# Tuning a nanobody against BTB And Kelch, one mutation at a time

The target was BTB And Kelch from Ancylostoma duodenale, possibly just one domain of it.

Target sequence: MLDADNALGLRAQFLSLDCRSAVVEVERFIERNFVPISCTEKFLELSLEDVVELLSKDQLHVISEEEVFNAAMRWVEHLPERTKVLER

Starting nanobody, numbered sequentially along the chain: QVKLEESGGGLVQAGGSLRLSCAASERPDSPFVMAWFRQAPGAEREFVAVIIWELGVPYYADSVKGRFTISRDNAKVTVYLQMNNLKREDTAVYFCAVILDLSDVKSPDSVDYWGQGTQVTVSS

Predicted starting complex, target first:
Amino acid sequence: MLDADNALGLRAQFLSLDCRSAVVEVERFIERNFVPISCTEKFLELSLEDVVELLSKDQLHVISEEEVFNAAMRWVEHLPERTKVLER
Amino acid sequence: QVKLEESGGGLVQAGGSLRLSCAASERPDSPFVMAWFRQAPGAEREFVAVIIWELGVPYYADSVKGRFTISRDNAKVTVYLQMNNLKREDTAVYFCAVILDLSDVKSPDSVDYWGQGTQVTVSS
């Protein structure tokens, strides 16, 4: 059931339901599968606050700094279009 | 037109530290990165460090990793390079850069705006 395309959405859902154990399991999956998750449309749609939180997690410090930088660059490349829409 | 003003260069003994600053005259309207490059006499400009402005996420050349730290101050539109444990091979003119084309942020050919450069000289 848990995969790269649904992990971020499920995390948000379980947080809203205050389902602590499910959040822990989803966060463990995200840590182990960060690269494919960072390539998803859901990742690119994260707000600035959410992506900063995600990229700052202590669990991600064991992932390659280059992979974190690449994920950040992918997100930033979509930012101007999303920012312009929101400013209307 | 973004204008870049570097400061903080100078002469330092090996093992010492320097902190470079670069203030931009204005913030670009689009997402951008700021970077430091350096050029030793007779050499090409080489990548040192880059920071993604919006996120504050840095990346470093292997030769400086662990010794140099890039950071920024959003309000002042200023990037910094903290250089620790300096070596003679770090002697170069250091250039601040703004890059608007995010497809290649480590190449001097992709730089949109350059600073004038600040000399760093590391003595033995």
């Amino acid at each position: 059931m848990l995969d790269a395309d649904n992990a971020l959405g499920l995390r948000a859902q379980f947080l809203s339901l205050d389902c602590r154990s499910a959040v822990v399991e989803v966060e463990r999956f995200i840590e182990r599968n960060f690269v494919p998750i960072s390539c998803t449309e859901k990742f690119l749609e994260l707000s600035l606050e959410d992506v900063v939180e995600l990229l700052s997690k202590d669990q991600l410090h064991v992932i390659s700094e280059e992979e974190v930088f690449n994920a950040a660059m992918r997100w930033v490349e979509h930012l101007p279009e999303r920012t312009k829409v929101l400013e209307r | 037109q973004v204008k870049l003003e570097e400061s903080g260069g100078g002469l330092v003994q090996a093992g010492g530290s320097l902190r470079l600053s670069c203030a931009a005259s204005e913030r670009p309207d689009s997402p951008f990165v700021m970077a430091w490059f350096r050029q030793a006499p007779g050499a090409e400009r080489e990548f040192v460090a880059v920071i993604i402005w919006e996120l504050g996420v840095p990346y470093y050349a292997d030769s400086v990793k662990g010794r140099f730290t890039i950071s920024r101050d959003n309000a002042k539109v200023t990037v910094y390079l903290q250089m620790n444990n300096l070596k003679r091979e770090d002697t170069a003119v250091y250039f601040c850069a703004v890059i608007l084309d995010l497809s290649d942020v480590k190449s001097p050919d992709s730089v949109d705006y350059w600073g004038q450069g600040t000399q760093v000289t590391v003595s033995s």

All structures and changes in binding described here were computational predictions, and none was checked by experiment.

## Mutant 1: P31→V

P31→V, in the nanobody's CDR1, was predicted to leave binding about the same. Proline had rested against target V76 and P80. Valine kept V76 but let go of P80, while nanobody V57 picked up target L55. One small nonpolar side chain apparently stood in for another, and the starting design remained the best so far.

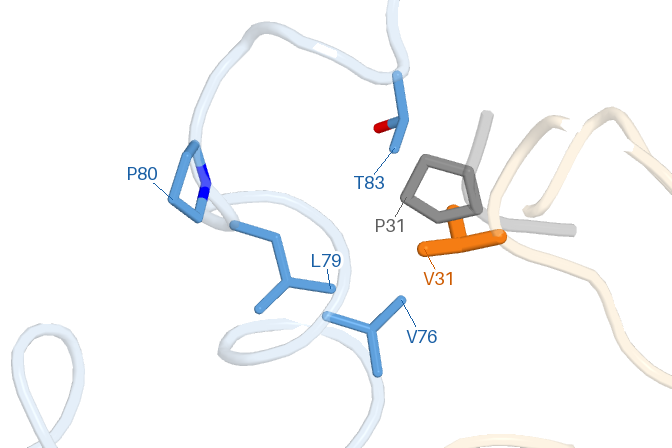
P31→V beside target V76, L79, P80 and T83, with the old side chain in gray, the new one in orange and target residues in blue. Dashes in these pictures mark polar contacts in a single prediction; the discussion ignores those that don't recur across predictions.

## Mutant 2: D29→S

D29→S, also in CDR1, made no real difference to predicted binding. Neither aspartate nor serine held a lasting contact with the target, so removing the charge probably had little to disturb. D29 stayed.

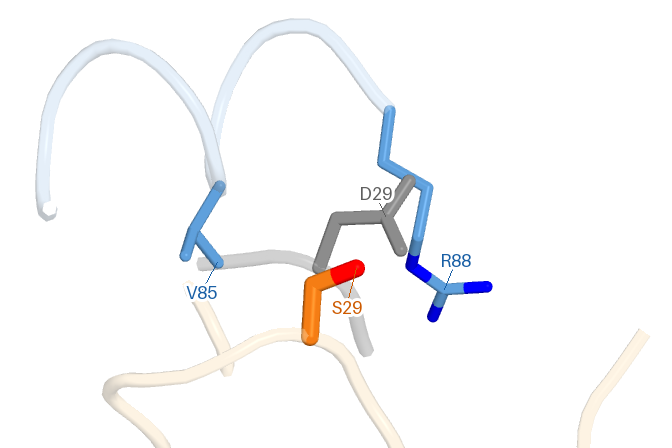
D29→S with target V85 and R88.

## Mutant 3: L55→I

With L55→I in CDR2, the nanobody was predicted to bind about as well as before. Leucine had packed against target A72, W75 and V76. Isoleucine kept these and reached target L48, V51 and V52, while nanobody Y59 gained target E65. The wider hydrophobic contact brought no clear benefit, and leucine was retained.

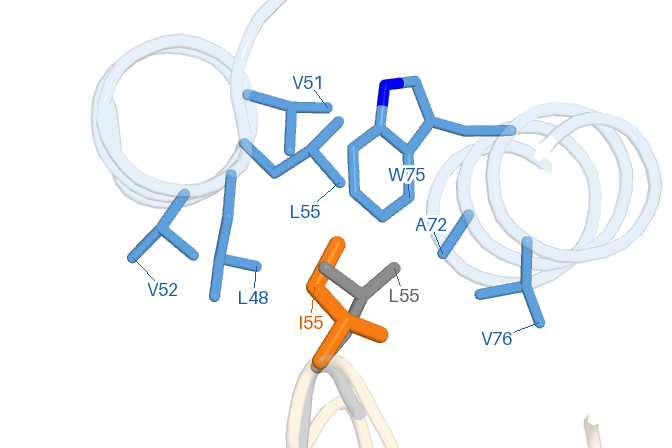
L55→I among target L48, V51, V52, L55, A72, W75 and V76.

## Mutant 4: E54→A

E54→A, in CDR2, was predicted to strengthen binding greatly. Glutamate had only grazed target L48. Alanine also made light contact, but with target V76 and the R82 to L86 loop as well. Nanobody P31 gained target T83, Y59 gained E65 and framework N74 gained V85, although the nanobody's L55 lost target V76.

Removing a long, charged side chain from partly hydrophobic surroundings probably let the target loop settle against the nanobody. This became the best design so far.

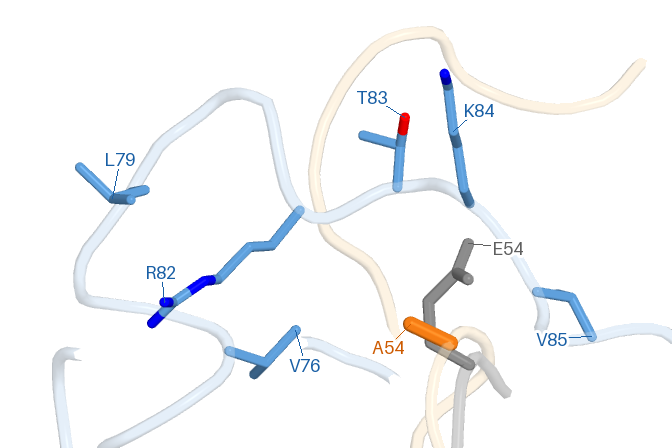
E54→A next to target V76, L79, R82, T83, K84 and V85.

## Mutant 5: L55→I

L55→I, now on top of A54, was predicted to bind far worse. Leucine had sat against target A72 and W75, but the isoleucine mutant could not be placed reliably on the target, leaving no contacts to interpret. A swap tolerated in the starting design did not carry over once its neighbor had changed, and it was dropped.

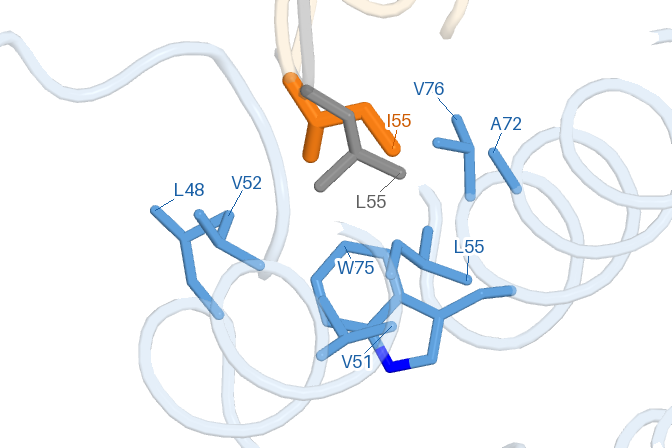
L55→I with target L48, V51, V52, L55, A72, W75 and V76.

## Mutant 6: L102→V

Shortening a CDR3 side chain with L102→V was predicted to weaken binding sharply. Leucine had lain across target M73 and E77, whereas valine touched M73 and V76. Nanobody L55 regained target V76, but I52 lost it and N74 lost target V85. Valine may have been too short to cover this part of the helix, and L102 stayed.

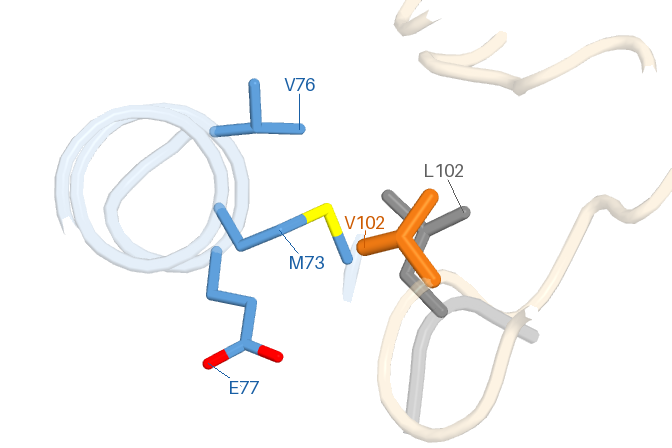
L102→V near target M73, V76 and E77, with the old binder superimposed on the new pose.

## Mutant 7: V57→I

V57→I, in CDR2, was less likely to bind, by the model. Valine had packed against target F69 and A72, while isoleucine met target L55 and A72. Nanobody A54 gained a backbone hydrogen bond with target L86, and the nanobody's L55 regained target V76. The extra bulk may have disturbed a close fit against the F69 ring, so valine was kept.

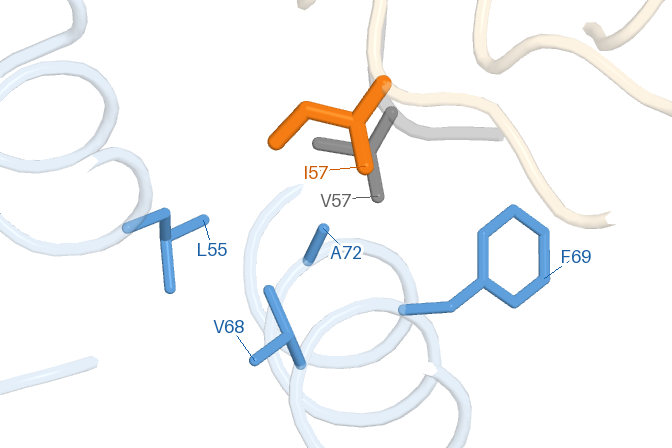
V57→I facing target L55, V68, F69 and A72.

## Mutant 8: A54→S

A54→S was predicted to weaken binding. In place of alanine's light contacts, serine made a backbone-to-backbone hydrogen bond with target L86. Framework R72 also bonded to the L86 backbone, and nanobody L55 regained target V76. Those gains did not explain the decline. Given glutamate's earlier showing, the site seemed to prefer a small nonpolar side chain, and A54 remained.

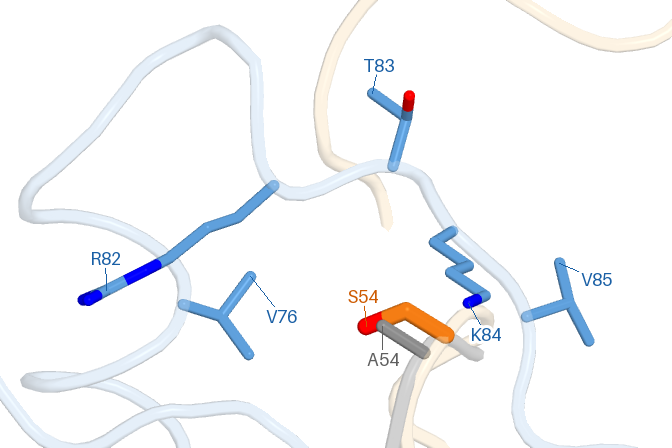
A54→S beside target V76, R82, T83, K84 and V85.

## Mutant 9: P31→S

The model judged P31→S much less likely to bind. Proline had packed against target P80 and T83, and serine traded that for a hydrogen bond to the backbone of target R82. Nanobody I52 lost target V76, while L55 gained it. Since valine had been tolerated here, albeit in the starting design, lost nonpolar packing was a likelier cause than the missing ring alone. P31 stayed.

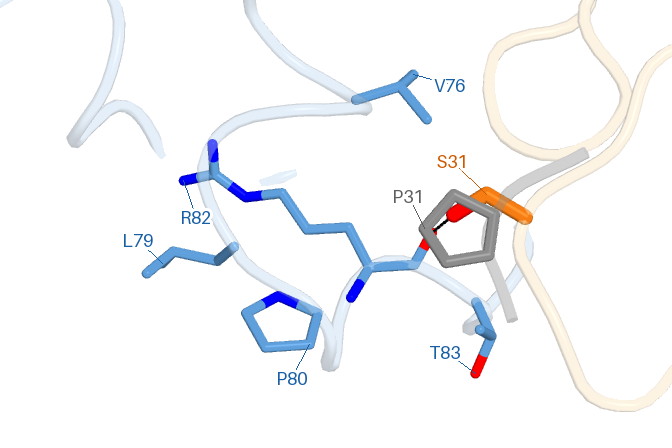
P31→S with target V76, L79, P80, R82 and T83.

## Mutant 10: I52→V

I52→V, in CDR2, was predicted to bind better. Isoleucine had contacted target F69, A72, M73 and V76. Valine gave up A72 but held the rest, and nearby nanobody V57 gained target V68. Trimming one carbon may have let CDR2 sit more comfortably against the helix while staying hydrophobic. With V52 joining A54, this became the best design so far.

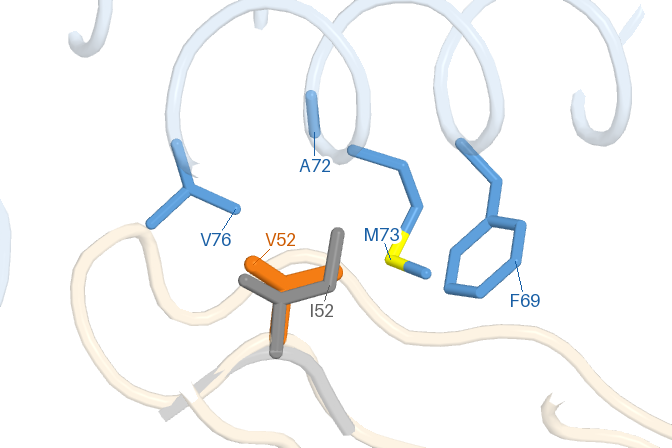
I52→V against target F69, A72, M73 and V76.

## Mutant 11: D29→E

Lengthening the acidic side chain with D29→E was predicted to weaken binding. Aspartate had only brushed target P80 and T83, whereas glutamate formed a salt bridge with target K84. However, nanobody V52 lost target V76, and framework R72 and N74 both lost target V85. The new charge pair was probably worth less than that packing, and it was not carried forward.

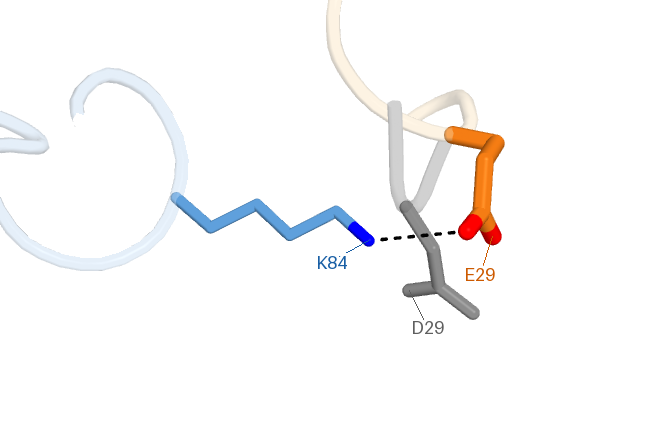
D29→E with target K84.

## Mutant 12: L55→N

L55→N was predicted to bind much worse. The nanobody's leucine had nestled against target A72 and W75, but with asparagine the model found no dependable binding arrangement. Asparagine is close to leucine in size, yet its polar amide was plausibly a poor match for this greasy surface. Leucine stayed.

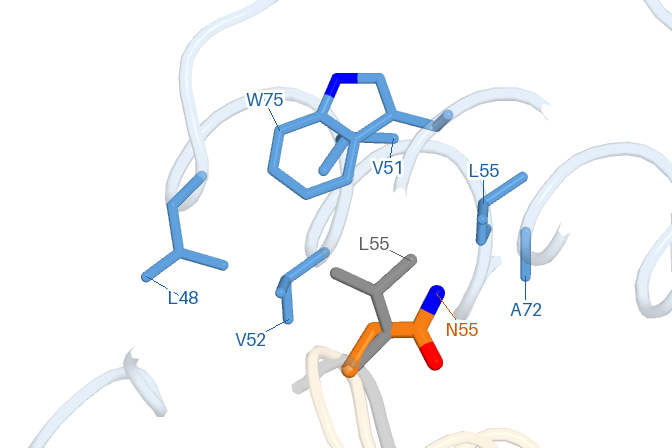
L55→N superimposed on the earlier design's pose, with target L48, V51, V52, L55, A72 and W75.

## Mutant 13: L102→S

By the model, L102→S was far less likely to bind. Serine still touched target M73, but replaced leucine's packing on target E77 with a hydrogen bond. Nanobody Y59 gained a hydrogen bond to target E66, while R72 lost target V85 and V105 lost target M73. As with valine, the side chain seemed too small, and the mutation was discarded.

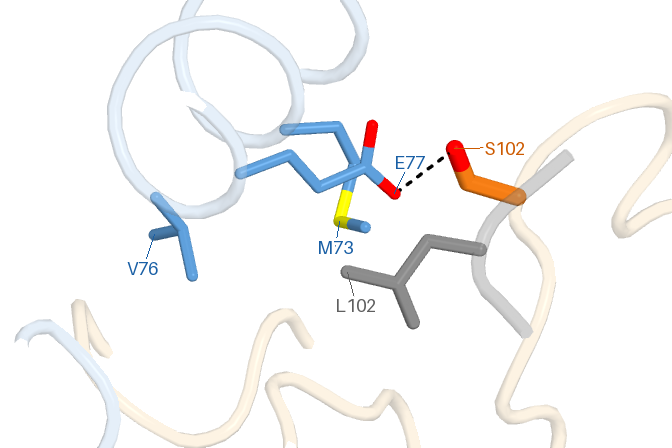
L102→S beside target M73, V76 and E77.

## Mutant 14: L55→T

L55→T was predicted to weaken binding. Threonine held on to target W75 but lost leucine's contact with target A72. Being shorter and partly polar, it probably filled the hydrophobic site less well. The best design so far was unchanged.

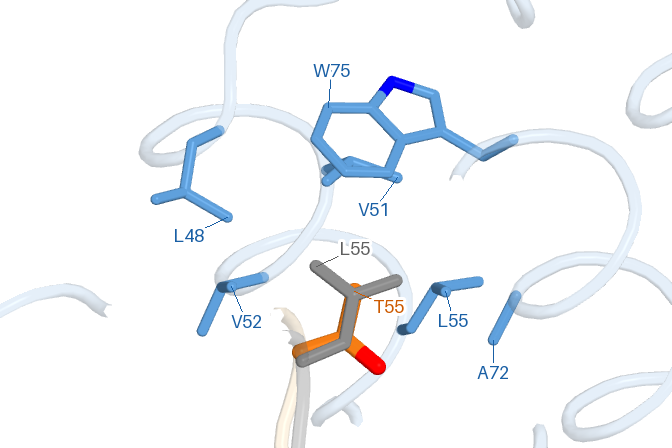
L55→T among target L48, V51, V52, L55, A72 and W75.

## Mutant 15: L55→I

L55→I, this time alongside both V52 and A54, was predicted to bind far worse. Isoleucine kept leucine's contacts with target A72 and W75 and added target V51, V52 and L55, so the contacts did not account for the drop. Both A54-containing designs had now responded badly to this swap, suggesting that side-chain shape mattered more once position 54 was alanine. Leucine was kept.

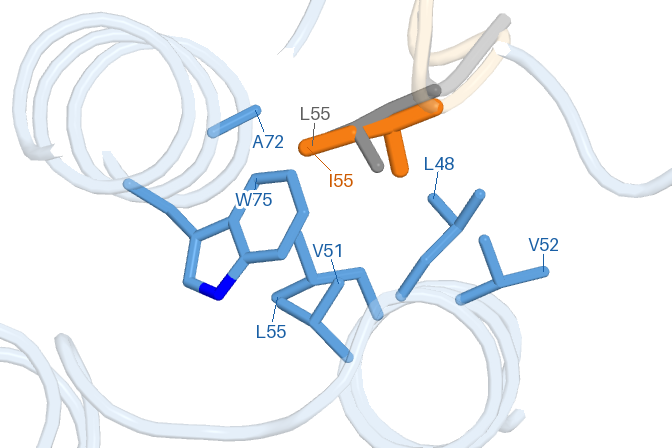
L55→I surrounded by target L48, V51, V52, L55, A72 and W75.

## Mutant 16: L102→F

L102→F left predicted binding essentially unchanged. Phenylalanine preserved leucine's contacts with target M73 and E77 and added V76. Nanobody V52 gained target A72 and the nanobody's L55 gained target V51, but nanobody V33 and V52 both lost target M73. The ring apparently supplied the bulk that valine and serine lacked, without improving on leucine, which was retained.

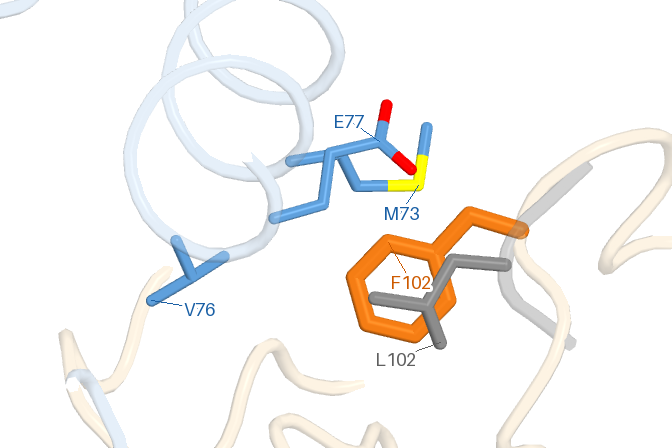
L102→F against target M73, V76 and E77.

## What this target wants from a binder

The best design overall was mutant 10, carrying I52→V + E54→A. It was predicted to bind far better than the starting nanobody, with moderate confidence in the modelled interface.

Final sequence: QVKLEESGGGLVQAGGSLRLSCAASERPDSPFVMAWFRQAPGAEREFVAVIVWALGVPYYADSVKGRFTISRDNAKVTVYLQMNNLKREDTAVYFCAVILDLSDVKSPDSVDYWGQGTQVTVSS

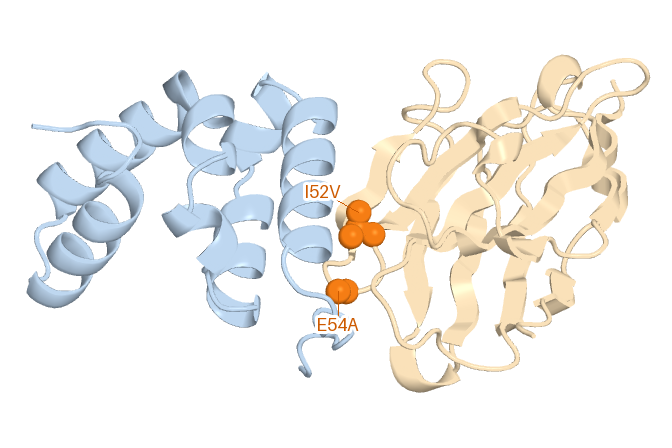
The final complex, with the target in pale blue, the nanobody in pale orange and side chains that differ from the start as orange spheres.

The predictions favored hydrophobic coverage of the target's helical face at F69, A72, M73, W75 and V76. Nanobody V52, L55 and V57 in CDR2 and L102 in CDR3 covered it, supported by V33, V50, Y59 and V105, which were never varied. Beside that face, nanobody P31 met target V76 and P80, A54 met target T83, and framework R72 and N74 met target V85. Nanobody K106, also untested, formed a salt bridge with target E66.

Size and shape mattered at the positions tested. The model preferred alanine at nanobody position 54, valine over isoleucine at 52 and 57, and leucine at 55 once A54 was present. Position 102 favored a large hydrophobic side chain, either leucine or phenylalanine, and position 31 a small nonpolar one.

The predictions argued against polar side chains at 31, 54, 55 and 102, against shrinking 102, and against lengthening D29 to reach target K84. Mutants that gained a hydrogen bond or salt bridge at the expense of snug nonpolar packing were repeatedly predicted to bind worse.